Scientist: The target is a Mucilaginibacter 3-hydroxyacyl-[acyl-carrier-protein] dehydratase: MLQESFFQFTTPQTDGNTSTTTIALNAAHQIFEGHFPGQPVVPGVCMMQMVKEVLENIIGTKTKLVKAGDMKFLAILNPQVNHTADMQITCIANDDDTLKVDAAIRHEGTIFFKFKGVFKK

The starting design is a 65-residue minibinder: DEEEEDSEEFFRRFLRLVLYEPGPNYDEMEKFFKELQNKDLSDDQKKFVKFIKKIYKDLFLGEDQ

The two are predicted to dock like this:
């Protein structure tokens, strides 16, 4: 959905339940024109969707978000300032096809987004 | 009377929500999407709304319709 036009990501590297990747944002994406001139902002819902798309790459199947538990939008992610950022996803599968997911988007000393939620296959 | 919110004010509320405080489920956002259909939006605002609606559908329902 967002991959290619809005962002790309490197092949996630998995160690145990934790995967990491580098995301690259398309600052020229049309949706940034309306908000805000000279200061584009990655929407929080787009950060949730990027987590979903990276997660699906890691697990090899489609999912849907069934519970958004704790979400923290800690800093504005401006794609003109941060062309890339690092995403970490911890994923633990349950017996009922649900996945307990913790995710973060950060760059160096800045944390932009933290997410806890449940996806289902 | 005056209880009617103009289209720019409503769009800014929607924008603040999807940028900083996205709702926890699709049903709450569907009310916003239906109300936005009644607003006088620019072409760029309409494209943004369409894009956001597709994201919410994929995020909570699995695939675009």
């Amino acid at each position: 959905m967002l991959q290619e036009s809005f962002f790309q990501f490197t092949t996630p590297q998995t160690d145990g339940n934790t995967s990491t990747t580098t995301i690259a944002l398309n600052a020229a994406h049309q949706i940034f024109e309306g908000h805000f001139p000279g200061q584009p902002v990655v929407p929080g819902v787009c950060m949730m969707q990027m987590v979903k798309e990276v997660l699906e790459n890691i697990i090899g199947t489609k999912t849907k978000l069934v519970k958004a538990g704790d979400m923290k939008f800690l800093a504005i992610l401006n794609p003109q300032v941060n062309h890339t950022a690092d995403m970490q996803i911890t994923c633990i599968a349950n017996d009922d096809d649900t996945l307990k997911v913790d995710a973060a988007i950060r760059h160096e000393g800045t944390i932009f987004f933290k997410f806890k939620g449940v996806f289902k296959k | 009377d005056e209880e009617e919110e103009d289209s720019e004010e409503f769009f800014r509320r929607f924008l603040r929500l999807v940028l900083y405080e996205p709702g926890p489920n699709y049903d709450e956002m569907e009310k916003f999407f239906k109300e936005l259909q009644n607003k006088d939006l620019s072409d760029d605002q309409k494209k943004f709304v369409k894009f956001i609606k597709k994201i919410y559908k994929d995020l909570f329902l699995g695939e675009d319709q």

Where do they meet?

Colleague: The binder's first helix lies against target His35 and Phe36 and makes backbone hydrogen bonds with Gly44 and Val45. Its third helix runs from target Ile31 past Met1, Gln49 and Lys52 to Leu65. All structures and binding effects here are model predictions, so experiments might show otherwise.

Scientist: Each step mutates the best binder so far, the parent sequence. Does Phe48Leu/Ile55Leu make it less sticky?

Colleague: Yes, it's predicted to be less sticky. In the third helix, Leu48 keeps the phenylalanine's partners, target Ile31 and His35, while Leu55 adds target Cys46. Losing the ring's broad surface may matter, but the contacts don't explain the drop.

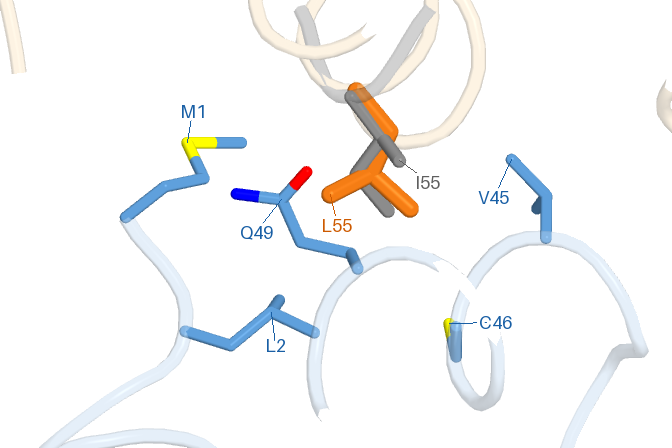
Ile55Leu, old side chain gray and new orange, with target Met1, Leu2, Val45, Cys46 and Gln49 in blue. The close-ups each come from a single predicted structure, whose polar contacts are dashed; the text counts only contacts that most of the models share.

Scientist: How's binding affected by Tyr20Met/Phe51Leu/Lys54Phe?

Colleague: Negatively, in the prediction. Binder Phe51 spans target Leu2, His29 and Ile31, whereas leucine reaches only Ile31, a plausible cost. Phe54 stays on target Met1, and Met20, in the first helix, settles against target Ile76.

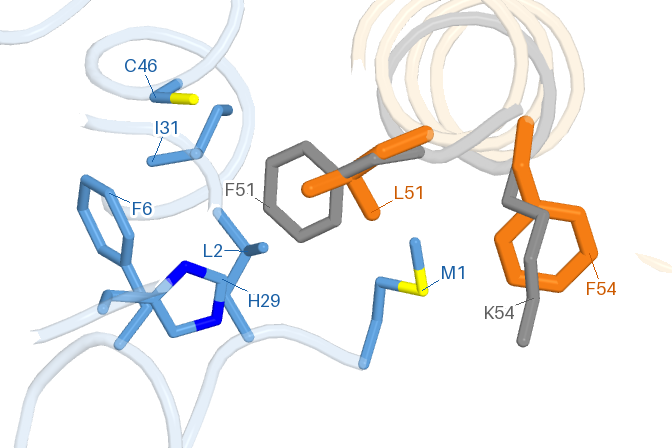
Phe51Leu and Lys54Phe with target Met1, Leu2, His29 and Ile31.

Scientist: Is Asp44Lys/Ile52Met/Ile55Val predicted to bind more strongly?

Colleague: Yes, it appears to, and it becomes the parent sequence. Lys44 removes a negative charge beside target Glu33, probably easing repulsion. Met52 brushes target Ile31, Pro43 and Cys46 as well as Val45. The smaller Val55 keeps target Val45 and Gln49 but leaves Met1 and Leu2. Any of these third-helix mutations could be responsible.

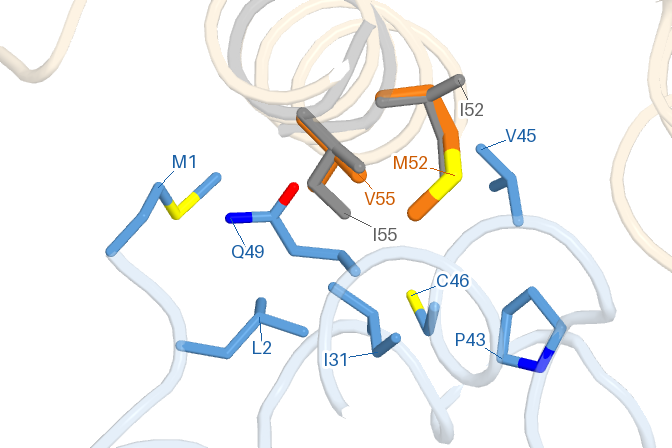
Ile55Val and Ile52Met with target Ile31, Pro43, Val45, Cys46 and Gln49.

Scientist: Does Lys47Glu cost any stickiness?

Colleague: No, it's modelled as about equally sticky, so the parent sequence stays. Either side chain only grazes target Gln30, which may be why reversing the charge matters little.

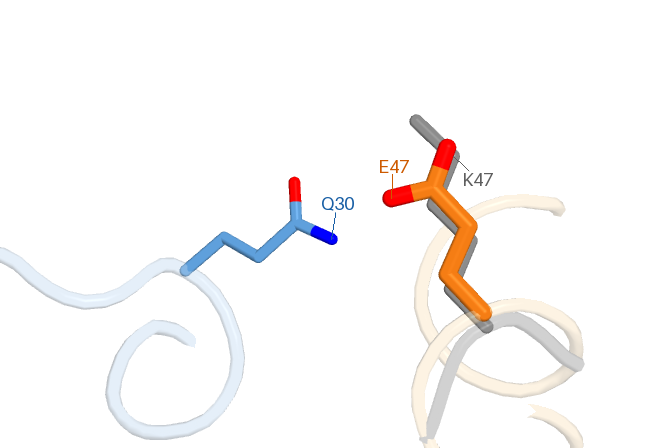
Lys47Glu beside target Gln30.

Scientist: What does Asp58Glu/Leu59Met/Asp64His do to binding?

Colleague: It's predicted to weaken it. Glu58 loses the aspartate's hydrogen bond to target Gln49 and salt bridge with Lys52, yet stays near the like-charged Glu53. Met59 touches more of the target but loses the backbone hydrogen bond to Leu65. His64, in the binder's tail, finds no steady partner. The lost bonds may outweigh the added packing.

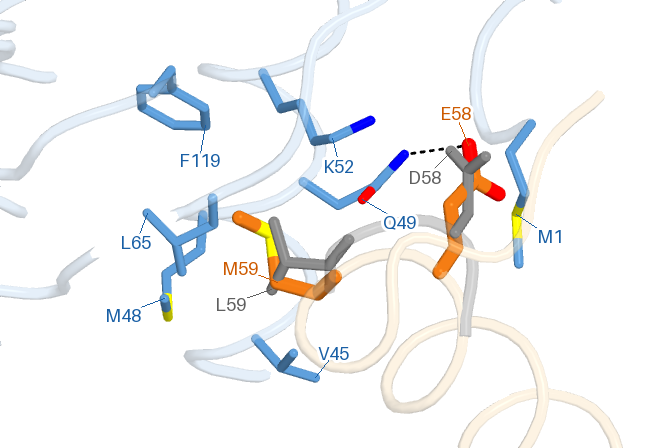
Leu59Met and Asp58Glu with target Met48, Gln49, Lys52 and Leu65.

Scientist: Is Leu59Val expected to bind more strongly?

Colleague: No, it appears weaker. Leucine rests on target Met48, Lys52 and Leu65, while the shorter valine sits against Val45, Met48 and Gln49. The backbone bond to target Leu65 goes, as does binder Val18's bond to target Val45. Since methionine also loses the Leu65 bond, leucine's shape probably matters beyond its greasiness.

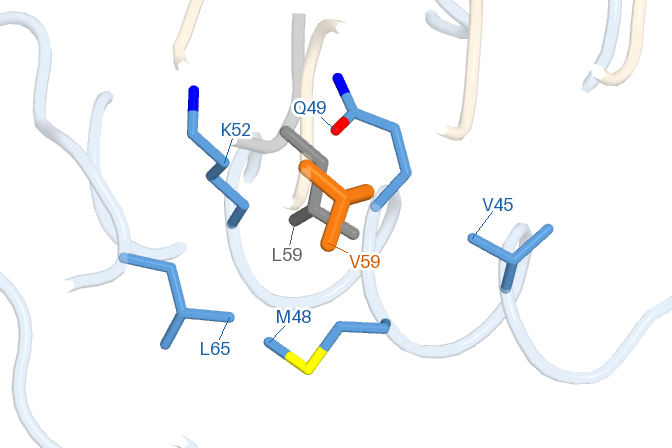
Leu59Val with target Val45, Met48, Gln49, Lys52 and Leu65.

Scientist: With Met52Gln/Asp64Tyr, is the binder less sticky?

Colleague: Yes, far less, by prediction. Gln52 packs against target Pro43, placing a polar amide by the mostly nonpolar patch that methionine brushes. Tyr64 just skims target Met1. Stripping water from that amide could be costly, though such modest contact changes don't account for so large a drop.

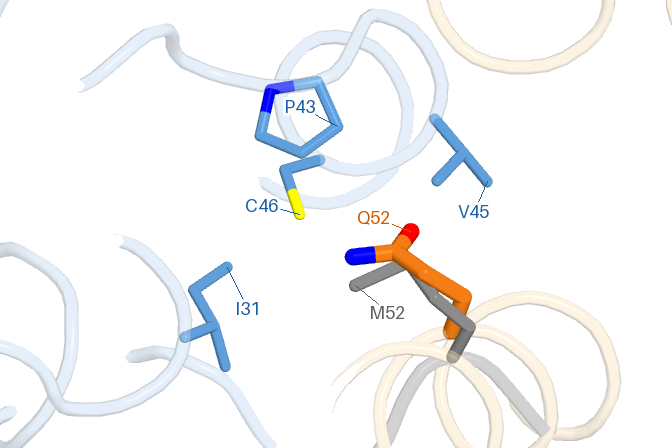
Met52Gln with target Ile31, Pro43, Val45 and Cys46.

Scientist: How does binding respond to Phe51Asn/Lys54Tyr?

Colleague: Very negatively, in the model. Asn51 keeps target Ile31 but gives up Met1, Leu2 and His29, and Tyr54 loses hold of Met1. As with leucine at 51, the smaller side chain covers less, suggesting this patch wants a large ring. Both variants also change position 54, however.

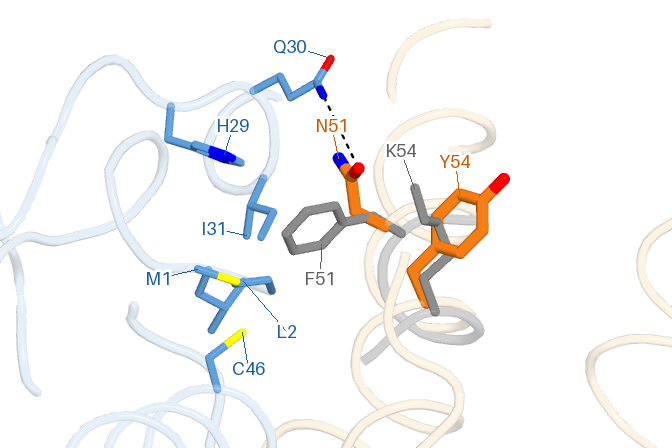
Phe51Asn and Lys54Tyr with target Met1, Leu2, His29 and Ile31.

Scientist: Is Lys44Tyr/Asp58Ser predicted to bind more tightly?

Colleague: Yes, it appears tighter, and both mutations enter the parent sequence. Where lysine hardly reaches target Glu33, Tyr44 lies against Ile31, Glu33 and Gly34, hydrogen bonding to His35 and the backbones of Ile31 and Gly34. Ser58 keeps the bond to target Gln49, trades the Lys52 salt bridge for a backbone hydrogen bond, and removes the like charge near Glu53. Either could help.

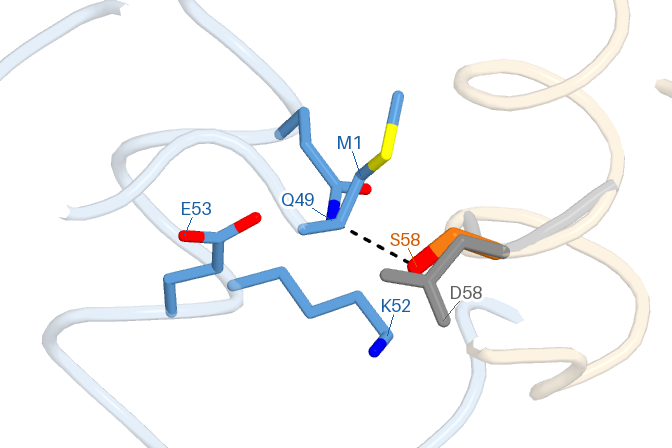
Asp58Ser with target Met1, Gln49, Lys52 and Glu53.

Scientist: Does Val18Gln/Leu59Thr reduce stickiness?

Colleague: Yes, the predicted loss is large. Thr59 adds a hydrogen bond to target Gln49 but abandons Lys52 and Leu65, including that backbone bond. In the first helix, Gln18 loses its backbone bond to target Val45, and Leu19 its bond to Gly44. The binder seems to loosen at both anchors.

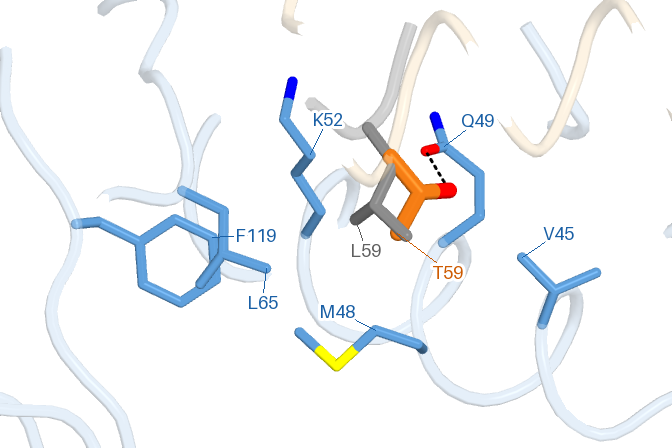
Leu59Thr with target Val45, Met48, Gln49, Lys52 and Leu65.

Scientist: How's binding affected by Val18Ile/Tyr44Lys?

Colleague: It's predicted to be much weaker. Lys44 forms a salt bridge with target Glu33 but loses the tyrosine's hydrogen bonds and most of its packing. Ile18 loses the backbone bond to target Val45, and binder Pro22 leaves Gly44 and Val45. The salt bridge apparently can't repay these combined losses.

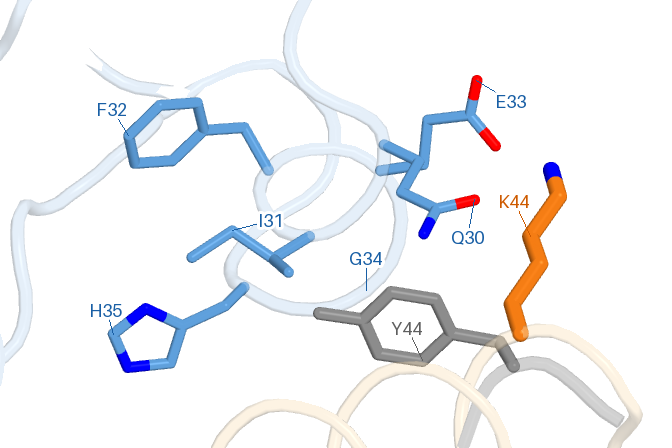
Tyr44Lys with target Ile31, Glu33, Gly34 and His35.

Scientist: Should Lys54Arg bind more strongly?

Colleague: No, the prediction is comparable, and lysine stays. Both long, positive side chains lean on target Met1, so little changes.

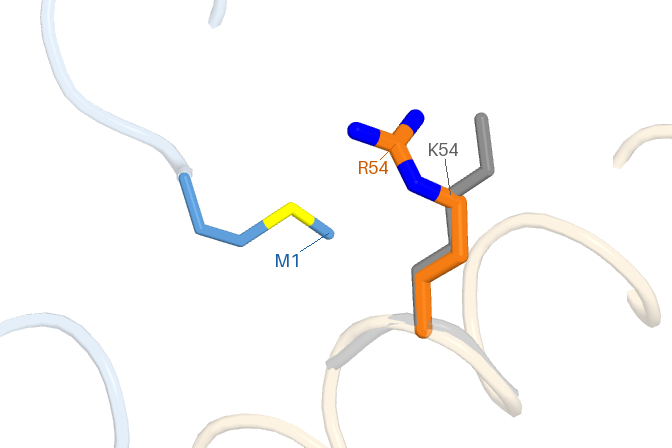
Lys54Arg beside target Met1.

Scientist: Is the Glu9Arg variant less sticky?

Colleague: No, it's predicted to be stickier, and it becomes the parent sequence. Neither residue at this first-helix position steadily touches the target. Binder Phe11 and Tyr44 gain packing on target His35 while Leu19 loses it, so the effect may be indirect. The contacts leave the cause unclear.

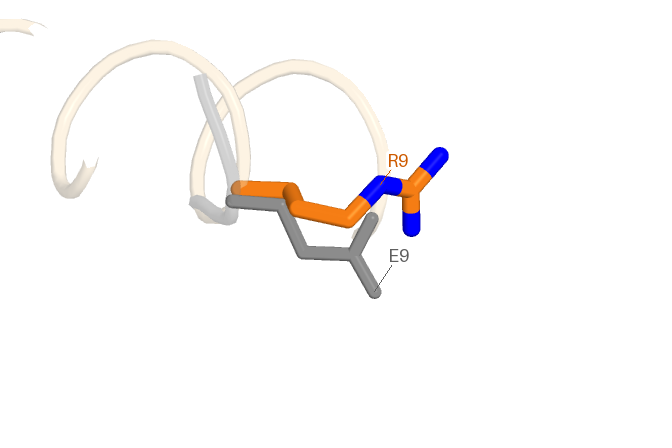
Glu9Arg, with no target residue close enough to be drawn.

Scientist: With Arg9 in place, how's binding affected by Lys54Arg?

Colleague: It isn't, really, according to the model. Arginine again just takes over the contact with target Met1, and the parent sequence keeps lysine.

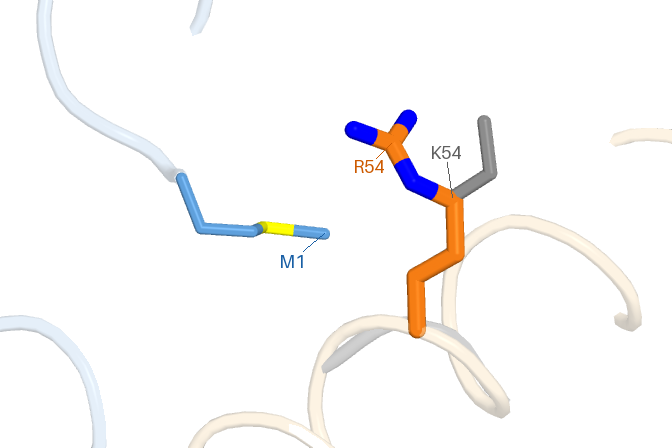
Lys54Arg next to target Met1.

Scientist: Is Lys54Glu/Phe60Ile/Gln65Glu predicted to bind more strongly?

Colleague: No, it appears weaker. Glu54 still meets target Met1 and Ile60 still meets Leu65, while Glu65, at the binder's tip, loses a faint touch on Met1. Added negative charge or the missing ring might hurt, but the contacts hardly distinguish this variant.

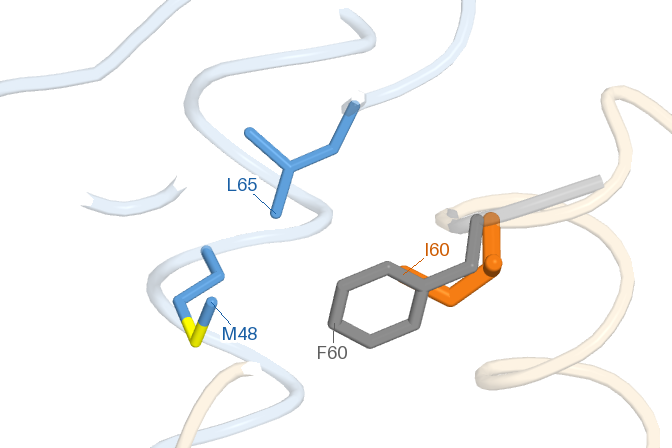
Phe60Ile with target Met48 and Leu65.

Scientist: Does Leu19Gln/Lys47Glu/Phe60Tyr make the binder less sticky?

Colleague: Yes, that's the prediction. Gln19 keeps the backbone bond to target Gly44 but loses leucine's packing on Phe36 and Pro43. Binder Phe11 and Leu15 also come off target His35. Tyr60 retains target Leu65, and Lys47Glu alone makes little difference earlier, so I suspect the polar residue at 19.

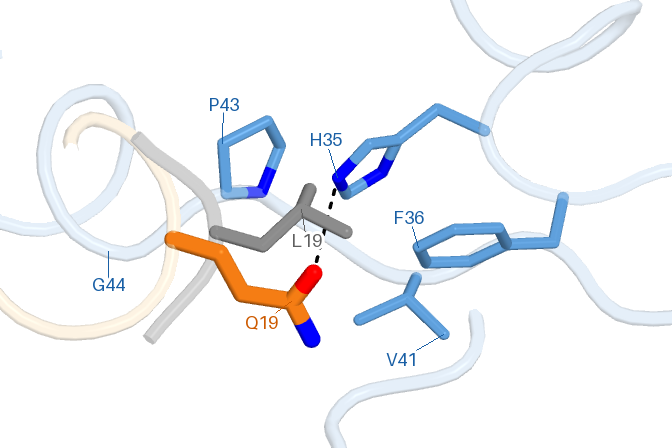
Leu19Gln with target His35, Phe36, Pro43 and Gly44.

Scientist: What happens to binding with Tyr20Trp/Lys54Arg/Ser58Thr?

Colleague: Little, in the prediction, so none is kept. Trp20 packs against target Val41 and Ile76, where tyrosine makes only glancing contacts nearby. Thr58 loses serine's hydrogen bonds to target Gln49 and Lys52, and Arg54 stays on Met1. Gains and losses may cancel.

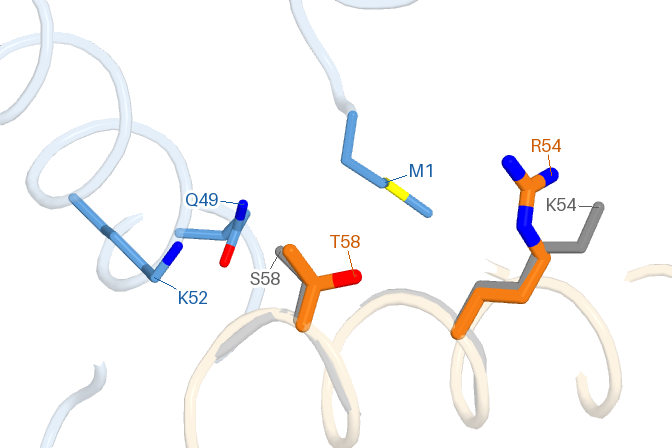
Ser58Thr and Lys54Arg with target Met1, Gln49 and Lys52.

Scientist: Is Val18Ile/Tyr44Lys/Val55Ile expected to bind more strongly?

Colleague: No, it appears far weaker. Ile18 packs on target Val45, but the backbone bonds from binder positions 18 and 19 vanish. Lys44 touches only target Glu33, and Ile55 swaps target Met1 for Leu2. The first two mutations also fare badly without Ile55, so they probably explain much of the drop.

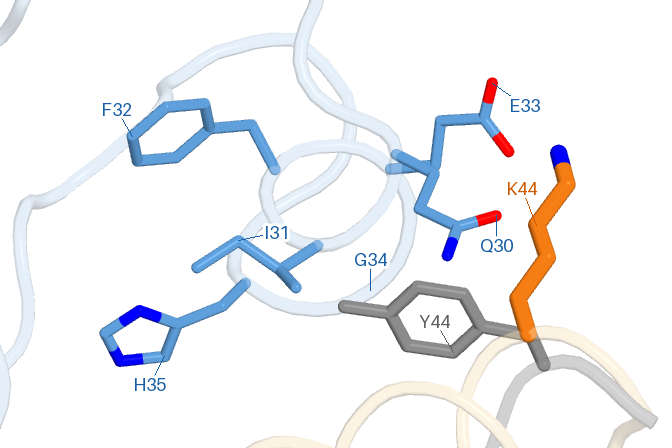
Tyr44Lys with target Ile31, Glu33, Gly34 and His35.

Scientist: Which design comes out best overall?

Colleague: The one carrying Glu9Arg/Asp44Tyr/Ile52Met/Ile55Val/Asp58Ser, predicted to bind far better than the start, with a confidently modelled interface: DEEEEDSERFFRRFLRLVLYEPGPNYDEMEKFFKELQNKDLSDYQKKFVKFMKKVYKSLFLGEDQ

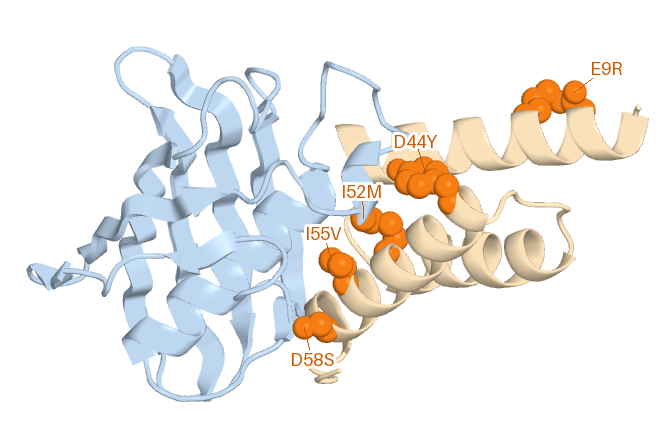
The final complex, target pale blue and binder pale orange, with side chains that differ from the start as orange spheres.

Scientist: So what does this target want from a binder?

Colleague: The predictions favor nonpolar packing framed by backbone hydrogen bonds. In the binder's first helix, that means Val18 against the backbone of target Gly44 and Val45, with Leu15 and Leu19 on Phe36. Arg9 is favored too, for unclear reasons.

In the third helix, they favor Tyr44 hydrogen bonding around target Gly34, aromatic Phe48 and Phe51 by Ile31, nonpolar Met52 and Val55 near Val45, and a small, neutral residue at 58 by Gln49. Leucine at 59 holds target Leu65 and has the clearest support, since a lone substitution there weakens predicted binding. Most other preferences rest on combined mutations.

Binder position 47 tolerates a charge reversal, and 54 takes lysine or arginine. The predictions argue against larger residues at 18, polar ones at 19, 51 or 52, losing the tyrosine at 44, and replacing Leu59.